Scientist: The target is a bacterial MaoC-like domain-containing protein, with this sequence: MSALPDWNVGDELEERTPPPVDRDQLRLYAEASGDPNPIHLSDESAAAAGLPGVIAHGMLTVATMGLLFSPYLEHGHVKTFRSRFSGMVFLGDRLRVGGRVTGVERIIEGRLRTFEVYARRDGDTVASGEVEFLVPEGPAGTPP

The starting minibinder is: GEEEELIMALVRAPDGETATVILVDGSLKNPARFPARRDPDDPNVYKGEDVTVTFHDENEVTLKITRPLRPRR

Colleague: All structures and binding effects here are computed, not measured.

Scientist: The first candidate puts glutamine in place of the binder's Ile22, which grazes target Ala32, and phenylalanine in place of Ile65, which rests on target Val78 and pairs backbones with Lys79. Worth it?

Colleague: Not for binding; no change is expected, so the start remains the running best. Gln22 hydrogen-bonds to Ala32's backbone and Phe65 keeps the old contacts, but losses elsewhere, including binder Ile7's contact with target Ala63, may offset any gain.

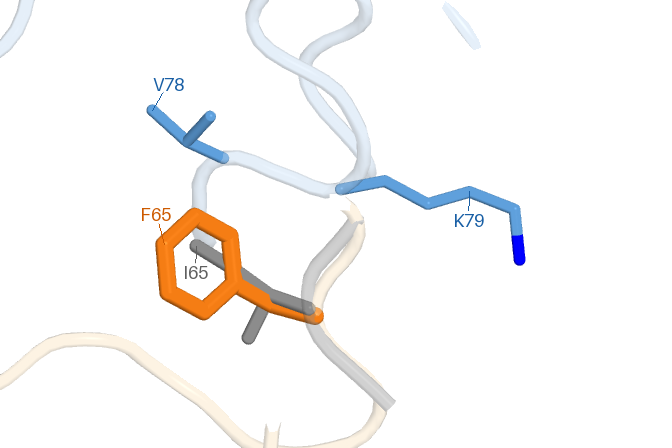
Phenylalanine in place of Ile65 beside target Val78 and Lys79, with the old side chain gray, the new one orange and target residues blue. These views use one predicted model apiece and draw its polar contacts as dashes; the text follows the consensus of the predictions, so the two can differ.

Scientist: Leu10, in the binder's first strand, hardly reaches target Tyr29 and Met59. Where does isoleucine in its place land?

Colleague: Above the running best in predicted binding, so it is carried forward. Ile10 settles against Met59. Branching nearer the backbone suits a strand and probably presents a better-fitting nonpolar surface to that helix residue.

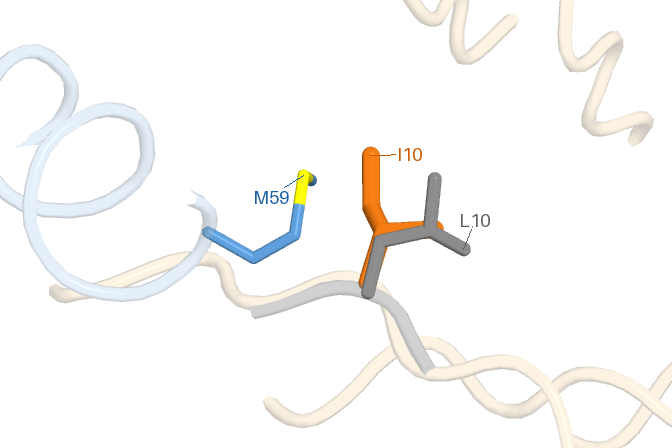
Isoleucine in place of Leu10, with target Met59.

Scientist: Which way does affinity move with leucine in place of both Glu4 and Ile65? Glu4's backbone hydrogen-bonds to target Ser70, and Ile65 lies against target Val78 and Lys79.

Colleague: Predicted affinity stays put, and neither is kept. Leu65 loses the packing, but both positions retain their backbone bonds, which may matter more here than side chains.

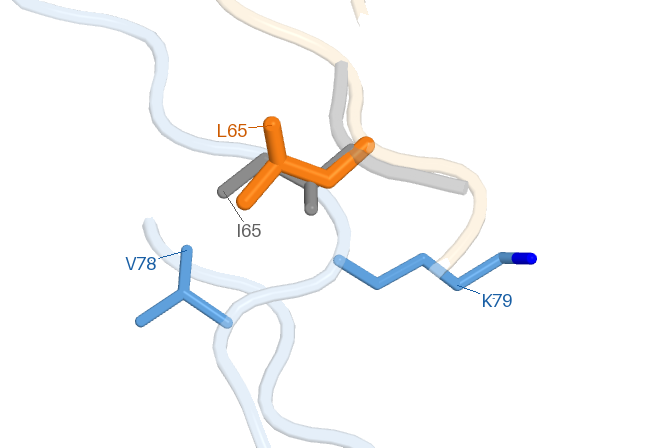
Leucine in place of Ile65, with target Val78 and Lys79.

Scientist: What happens with glutamate in place of Ala9, which touches target Tyr29, and asparagine in place of Arg70, a loop residue without a lasting contact?

Colleague: Predicted binding deteriorates. Glu9 still touches Tyr29 and Asn70 finds no partner, while binder Asp57 loses its salt bridge to target Arg84. A charge in Ala9's largely nonpolar surroundings may be costly, though either mutation could be responsible.

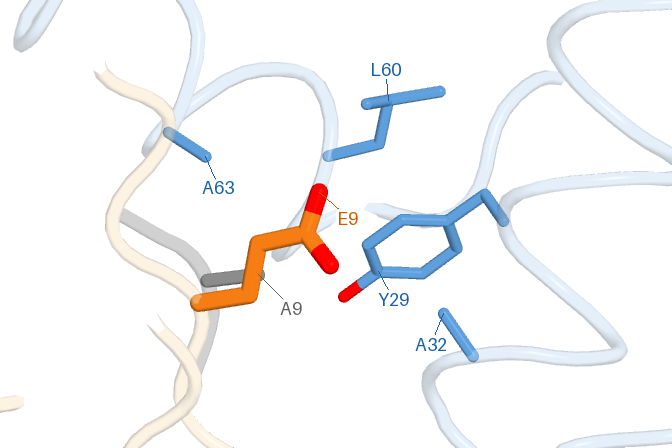
Glutamate in place of Ala9, with target Tyr29, Ala32, Leu60 and Ala63.

Scientist: Binder Leu6 lies against target Ser70 and Leu73 and pairs backbones with Leu67. Binder Leu28 meets the target's Gln25 and Leu28. Are alanine in place of Leu6 and serine in place of Leu28 worthwhile?

Colleague: Probably not; binding is predicted to fall. Ala6 keeps only a backbone bond to Ser70, and Ser28 makes no stable contact. Shrinking these loop residues likely uncovers hydrophobic surface on the target's helices.

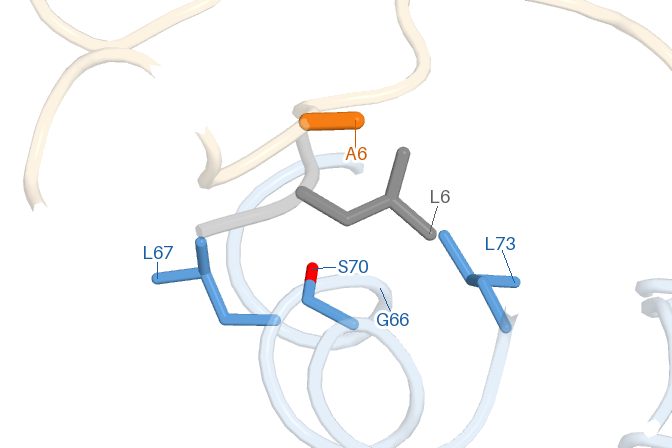
Alanine in place of Leu6, with target Gly66, Leu67, Ser70 and Leu73.

Scientist: How does a candidate rank with isoleucine in place of Met8, which contacts target Val78 and Phe81, and valine in place of Arg33, which hydrogen-bonds to target Ala32's backbone?

Colleague: Below the running best, by prediction. Ile8 preserves the packing and adds a backbone bond to target Ala63, but valine's side chain cannot replace arginine's hydrogen bond. That loss is a plausible cause, though it isn't isolated.

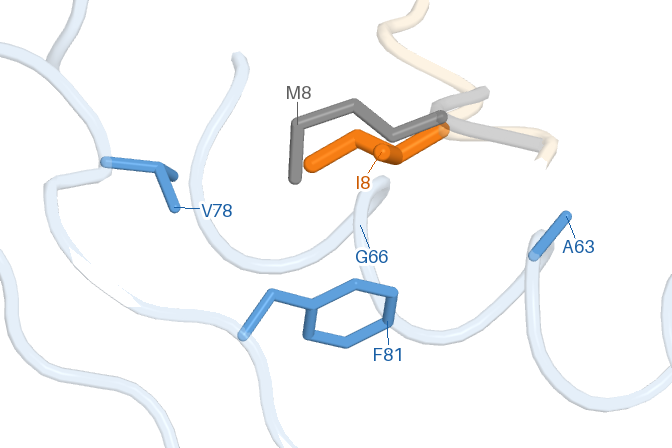
Isoleucine in place of Met8, with target Ala63, Gly66, Val78 and Phe81.

Scientist: Asp57 forms a salt bridge with target Arg84, while Val61 touches target Met59 and pairs backbones with Ser83. Where does affinity go with leucine in place of Asp57 and alanine in place of Val61?

Colleague: Nowhere, in the predictions, so neither stays. The bridge and the Met59 contact vanish, but Ala61 still pairs with Ser83, and binder Asn59 gains a hydrogen bond to target Phe85's backbone. Strand pairing probably sustains this edge.

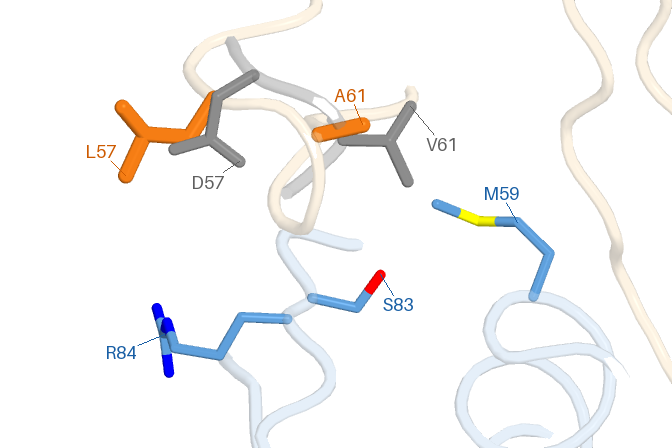
Alanine in place of Val61 and leucine in place of Asp57, with target Met59, Ser83 and Arg84.

Scientist: What about aspartate in place of Asn59, which pairs backbones with target Phe85, and arginine in place of Glu60, which forms salt bridges with target Arg82 and Arg84?

Colleague: Predicted binding deteriorates sharply. Asp59 keeps the pairing, but Arg60 brings positive charge against Arg84, and Asp57's bridge disappears along with Glu60's. Repulsion is the likeliest explanation, although Asp59 may contribute.

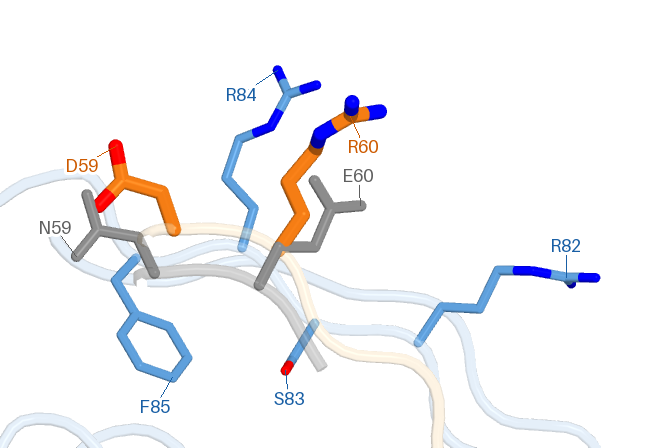
Arginine in place of Glu60 and aspartate in place of Asn59, with target Arg82, Ser83, Arg84 and Phe85.

Scientist: I'm thinking about phenylalanine in place of binder Leu28, which sits on the target's Gln25 and Leu28. Does it pay?

Colleague: No change in binding is expected, so it is set aside. The ring additionally reaches target Tyr29 and Leu60; the contacts don't explain why that brings no benefit.

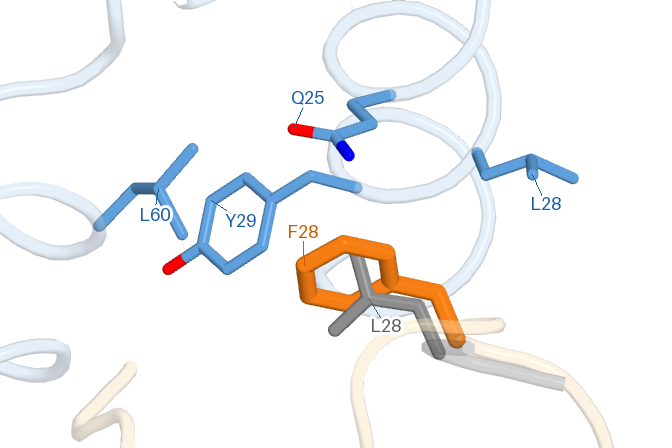
Phenylalanine in place of binder Leu28, with target Gln25, Leu28, Tyr29 and Leu60.

Scientist: Where does tyrosine in place of Glu4 land, given that residue's backbone bond to target Ser70?

Colleague: On par in the predictions, and it isn't adopted. Tyr4 trades the bond for packing against target Leu73, perhaps an even exchange.

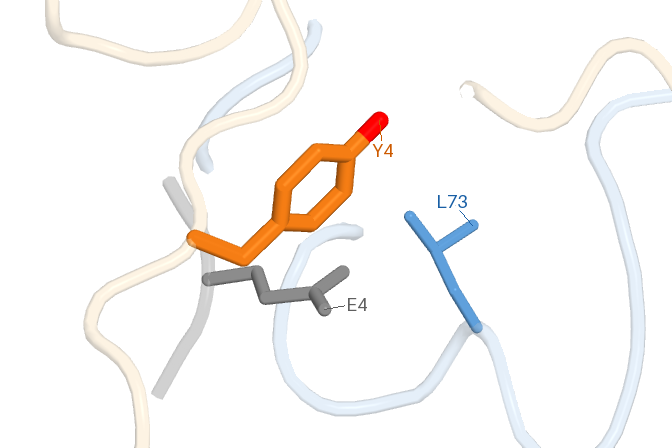
Tyrosine in place of Glu4, with target Leu73.

Scientist: Which way does affinity move with serine in place of Ala9, next to target Tyr29?

Colleague: It is predicted to hold steady, so alanine remains. Ser9 keeps the contact and hydrogen-bonds to Tyr29, which may only repay the cost of taking its hydroxyl out of water.

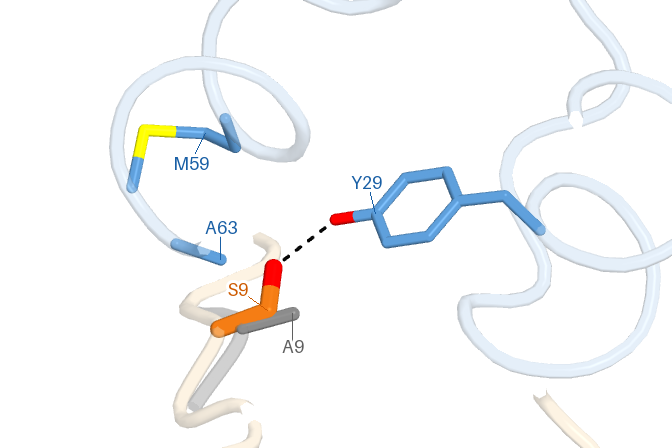
Serine in place of Ala9, with target Tyr29, Met59 and Ala63.

Scientist: What happens with proline in place of Lys29, a loop residue with no firm target contact, and leucine in place of Arg33, the partner of target Ala32's backbone?

Colleague: Modelled binding weakens. Neither new residue engages the target, and binder Leu28 loses its packing. Proline may distort that loop, while removing Arg33 again accompanies a decline.

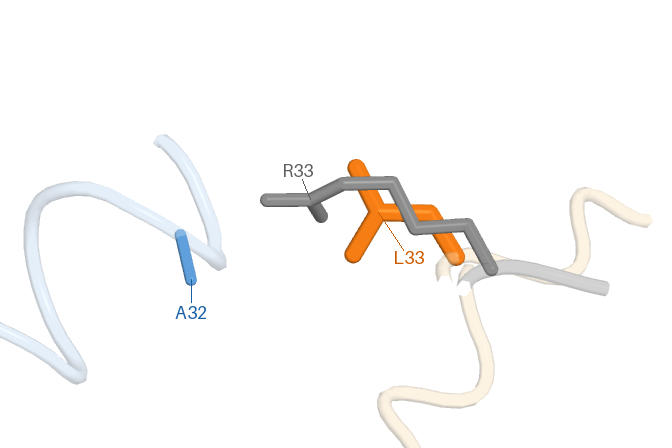
Leucine in place of Arg33, with target Ala32.

Scientist: Is leucine in place of Asp57, the salt-bridge partner of target Arg84, worthwhile alone?

Colleague: Binding isn't expected to change, so aspartate stays. Leu57 loses the bridge, and binder Asn59 again gains a bond to target Phe85's backbone. The bridge seems dispensable, and by comparison the earlier alanine at binder position 61 apparently costs little.

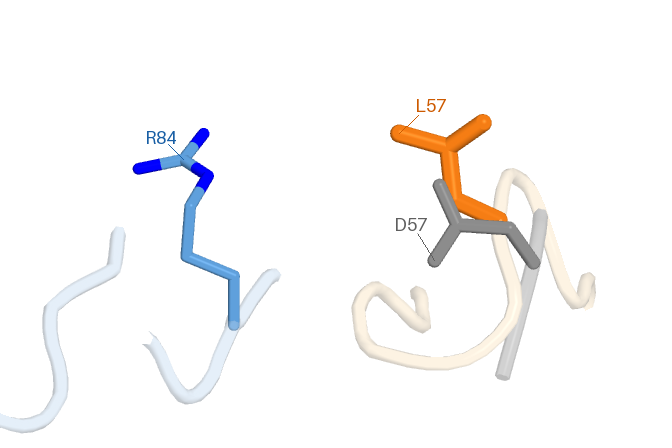
Leucine in place of Asp57, with target Arg84.

Scientist: The next candidate has leucine in place of Ile22, now against target Ser33, and phenylalanine in place of binder Leu28, on the target's Gln25 and Leu28. Where does it land?

Colleague: Above the running best in predicted binding, and both mutations carry forward. Leu22 covers target Ala32 as well as Ser33, while Phe28 again extends to Tyr29 and Leu60. Since Phe28 alone was level, Leu22 probably makes the difference, by itself or with the ring, through a closer fit along this helix.

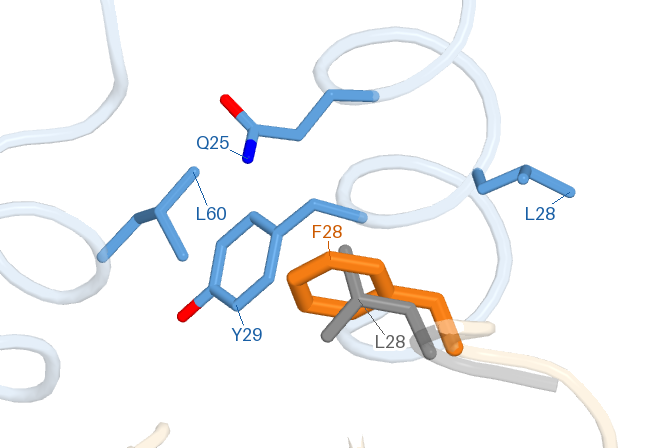
Phenylalanine in place of binder Leu28, with target Gln25, Leu28, Tyr29 and Leu60.

Scientist: Where does affinity go with methionine in place of Glu60, which bridges to target Arg82 and Arg84?

Colleague: The prediction stays flat, and glutamate is retained. Met60 lies along both arginines, so packing may substitute for charge pairing. That suggests the earlier sharp drop involved more than lost bridges.

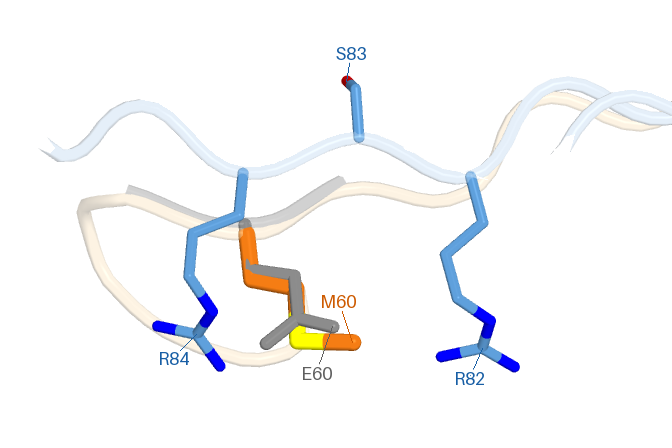
Methionine in place of Glu60, with target Arg82, Ser83 and Arg84.

Scientist: What about serine in place of Glu5, which leans on target Leu67, with aspartate in place of that same bridging Glu60?

Colleague: Predicted binding stays level; neither is kept. Ser5 only brushes target Leu67 and Ser70. The shorter Asp60 bridges to Arg82 and still touches Arg84, which apparently suffices.

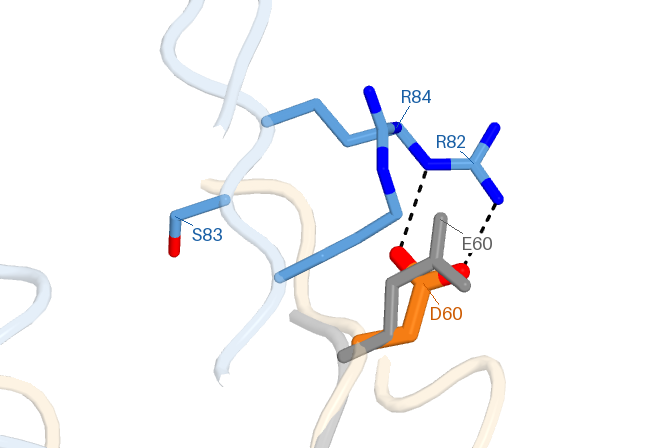
Aspartate in place of Glu60, with target Arg82, Ser83 and Arg84.

Scientist: Consider aspartate in place of Leu22, which covers target Ala32 and Ser33, and asparagine in place of His56, which rests on target Arg82. Worth it?

Colleague: Probably not; a loss of binding is predicted. Both new residues make only glancing contact, and binder Glu60 loses its bridge to Arg82. Neutral glutamine was tolerated at binder position 22, so a short, charged side chain may be the difficulty, though Asn56 could share the blame.

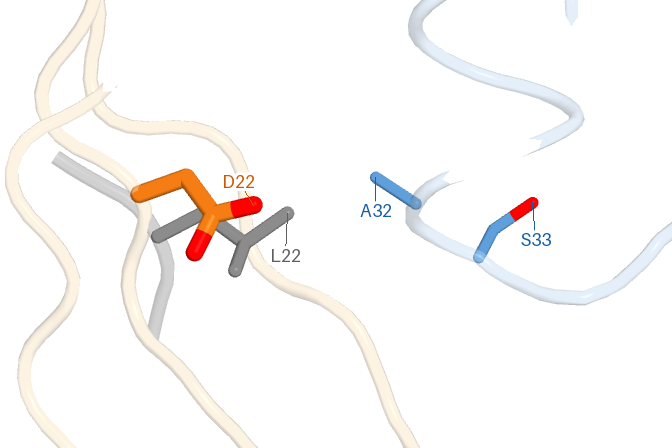
Aspartate in place of Leu22, with target Ala32 and Ser33.

Scientist: Phe28 spans target Gln25, Leu28, Tyr29 and Leu60, and Glu60 bridges to target Arg82 and Arg84. How do methionine in place of Phe28 and aspartate in place of Glu60 compare?

Colleague: They are predicted to be on par, leaving the running best unchanged. Met28 misses Leu60 but covers the rest, and Asp60 keeps the Arg82 bridge. Binder position 28 seems to accept various large nonpolar side chains.

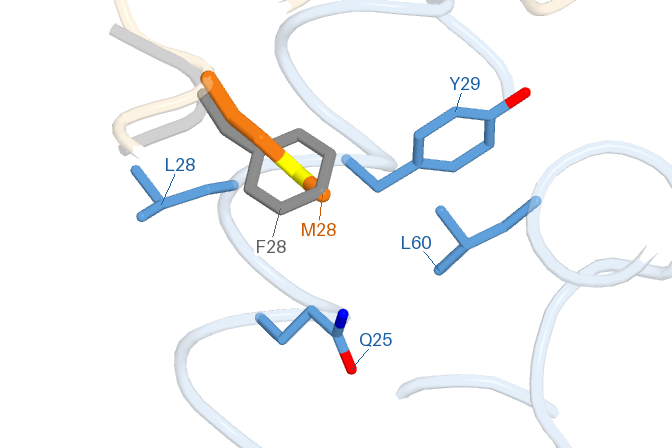
Methionine in place of Phe28, with target Gln25, Leu28, Tyr29 and Leu60.

Scientist: Which way does affinity move with leucine in place of Ile7, against target Ala63 and Leu67, and alanine in place of Ile65, which touches target Val78 and pairs backbones with Lys79?

Colleague: Upward, by prediction, and both are kept. Leu7 also reaches target Thr64, while Ala65 leaves Val78 but stays paired with Lys79 and rests against it. Binder Met8 gains a backbone bond to target Ala63, and binder Arg70 and Pro71 engage target Leu73. The binder may seat more closely, but neither mutation can be credited alone.

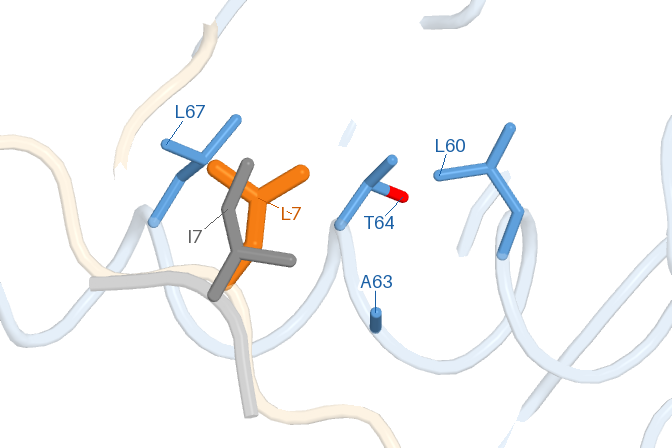
Leucine in place of Ile7, with target Leu60, Ala63, Thr64 and Leu67.

Scientist: Which design is best overall?

Colleague: That last candidate, with Leu7, Ile10, Leu22, Phe28 and Ala65. It has a confidently modelled interface and is predicted to bind far better than the start. Its sequence is: GEEEELLMAIVRAPDGETATVLLVDGSFKNPARFPARRDPDDPNVYKGEDVTVTFHDENEVTLKATRPLRPRR

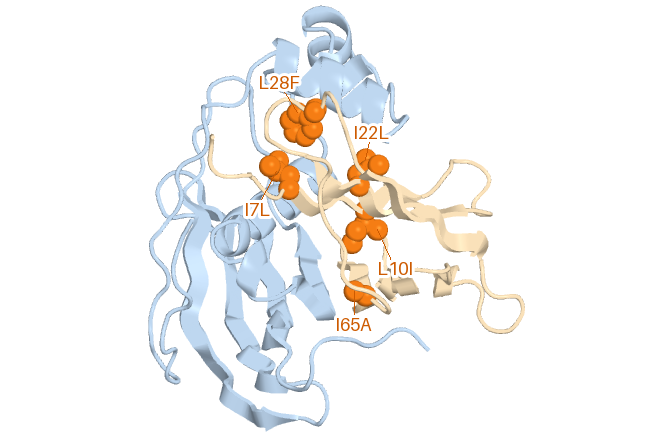
The final complex, with the target pale blue, the binder pale orange and side chains that differ from the start as orange spheres.

Scientist: So what does this target want from a binder?

Colleague: The predictions favor backbone pairing from binder positions 59, 61, 63 and 65 to target Phe85, Ser83, Phe81 and Lys79, where positions 61 and 65 need little bulk. They also favor nonpolar cover for the target's helices: leucine at binder positions 6, 7 and 22, isoleucine at 10, and a large hydrophobic residue at 28. Binder Met8 supplies packing against target Val78 and Phe81.

Among the binder's other positions, they favor a small residue at 9, arginine at 33 for target Ala32's backbone, and an acid or methionine at 60. Chiefly, avoid positive charge facing target Arg82 and Arg84. Acids at binder positions 9 or 22, small residues at 6 or 28, and proline at 29 also look unfavorable, though all these warnings come from paired mutations.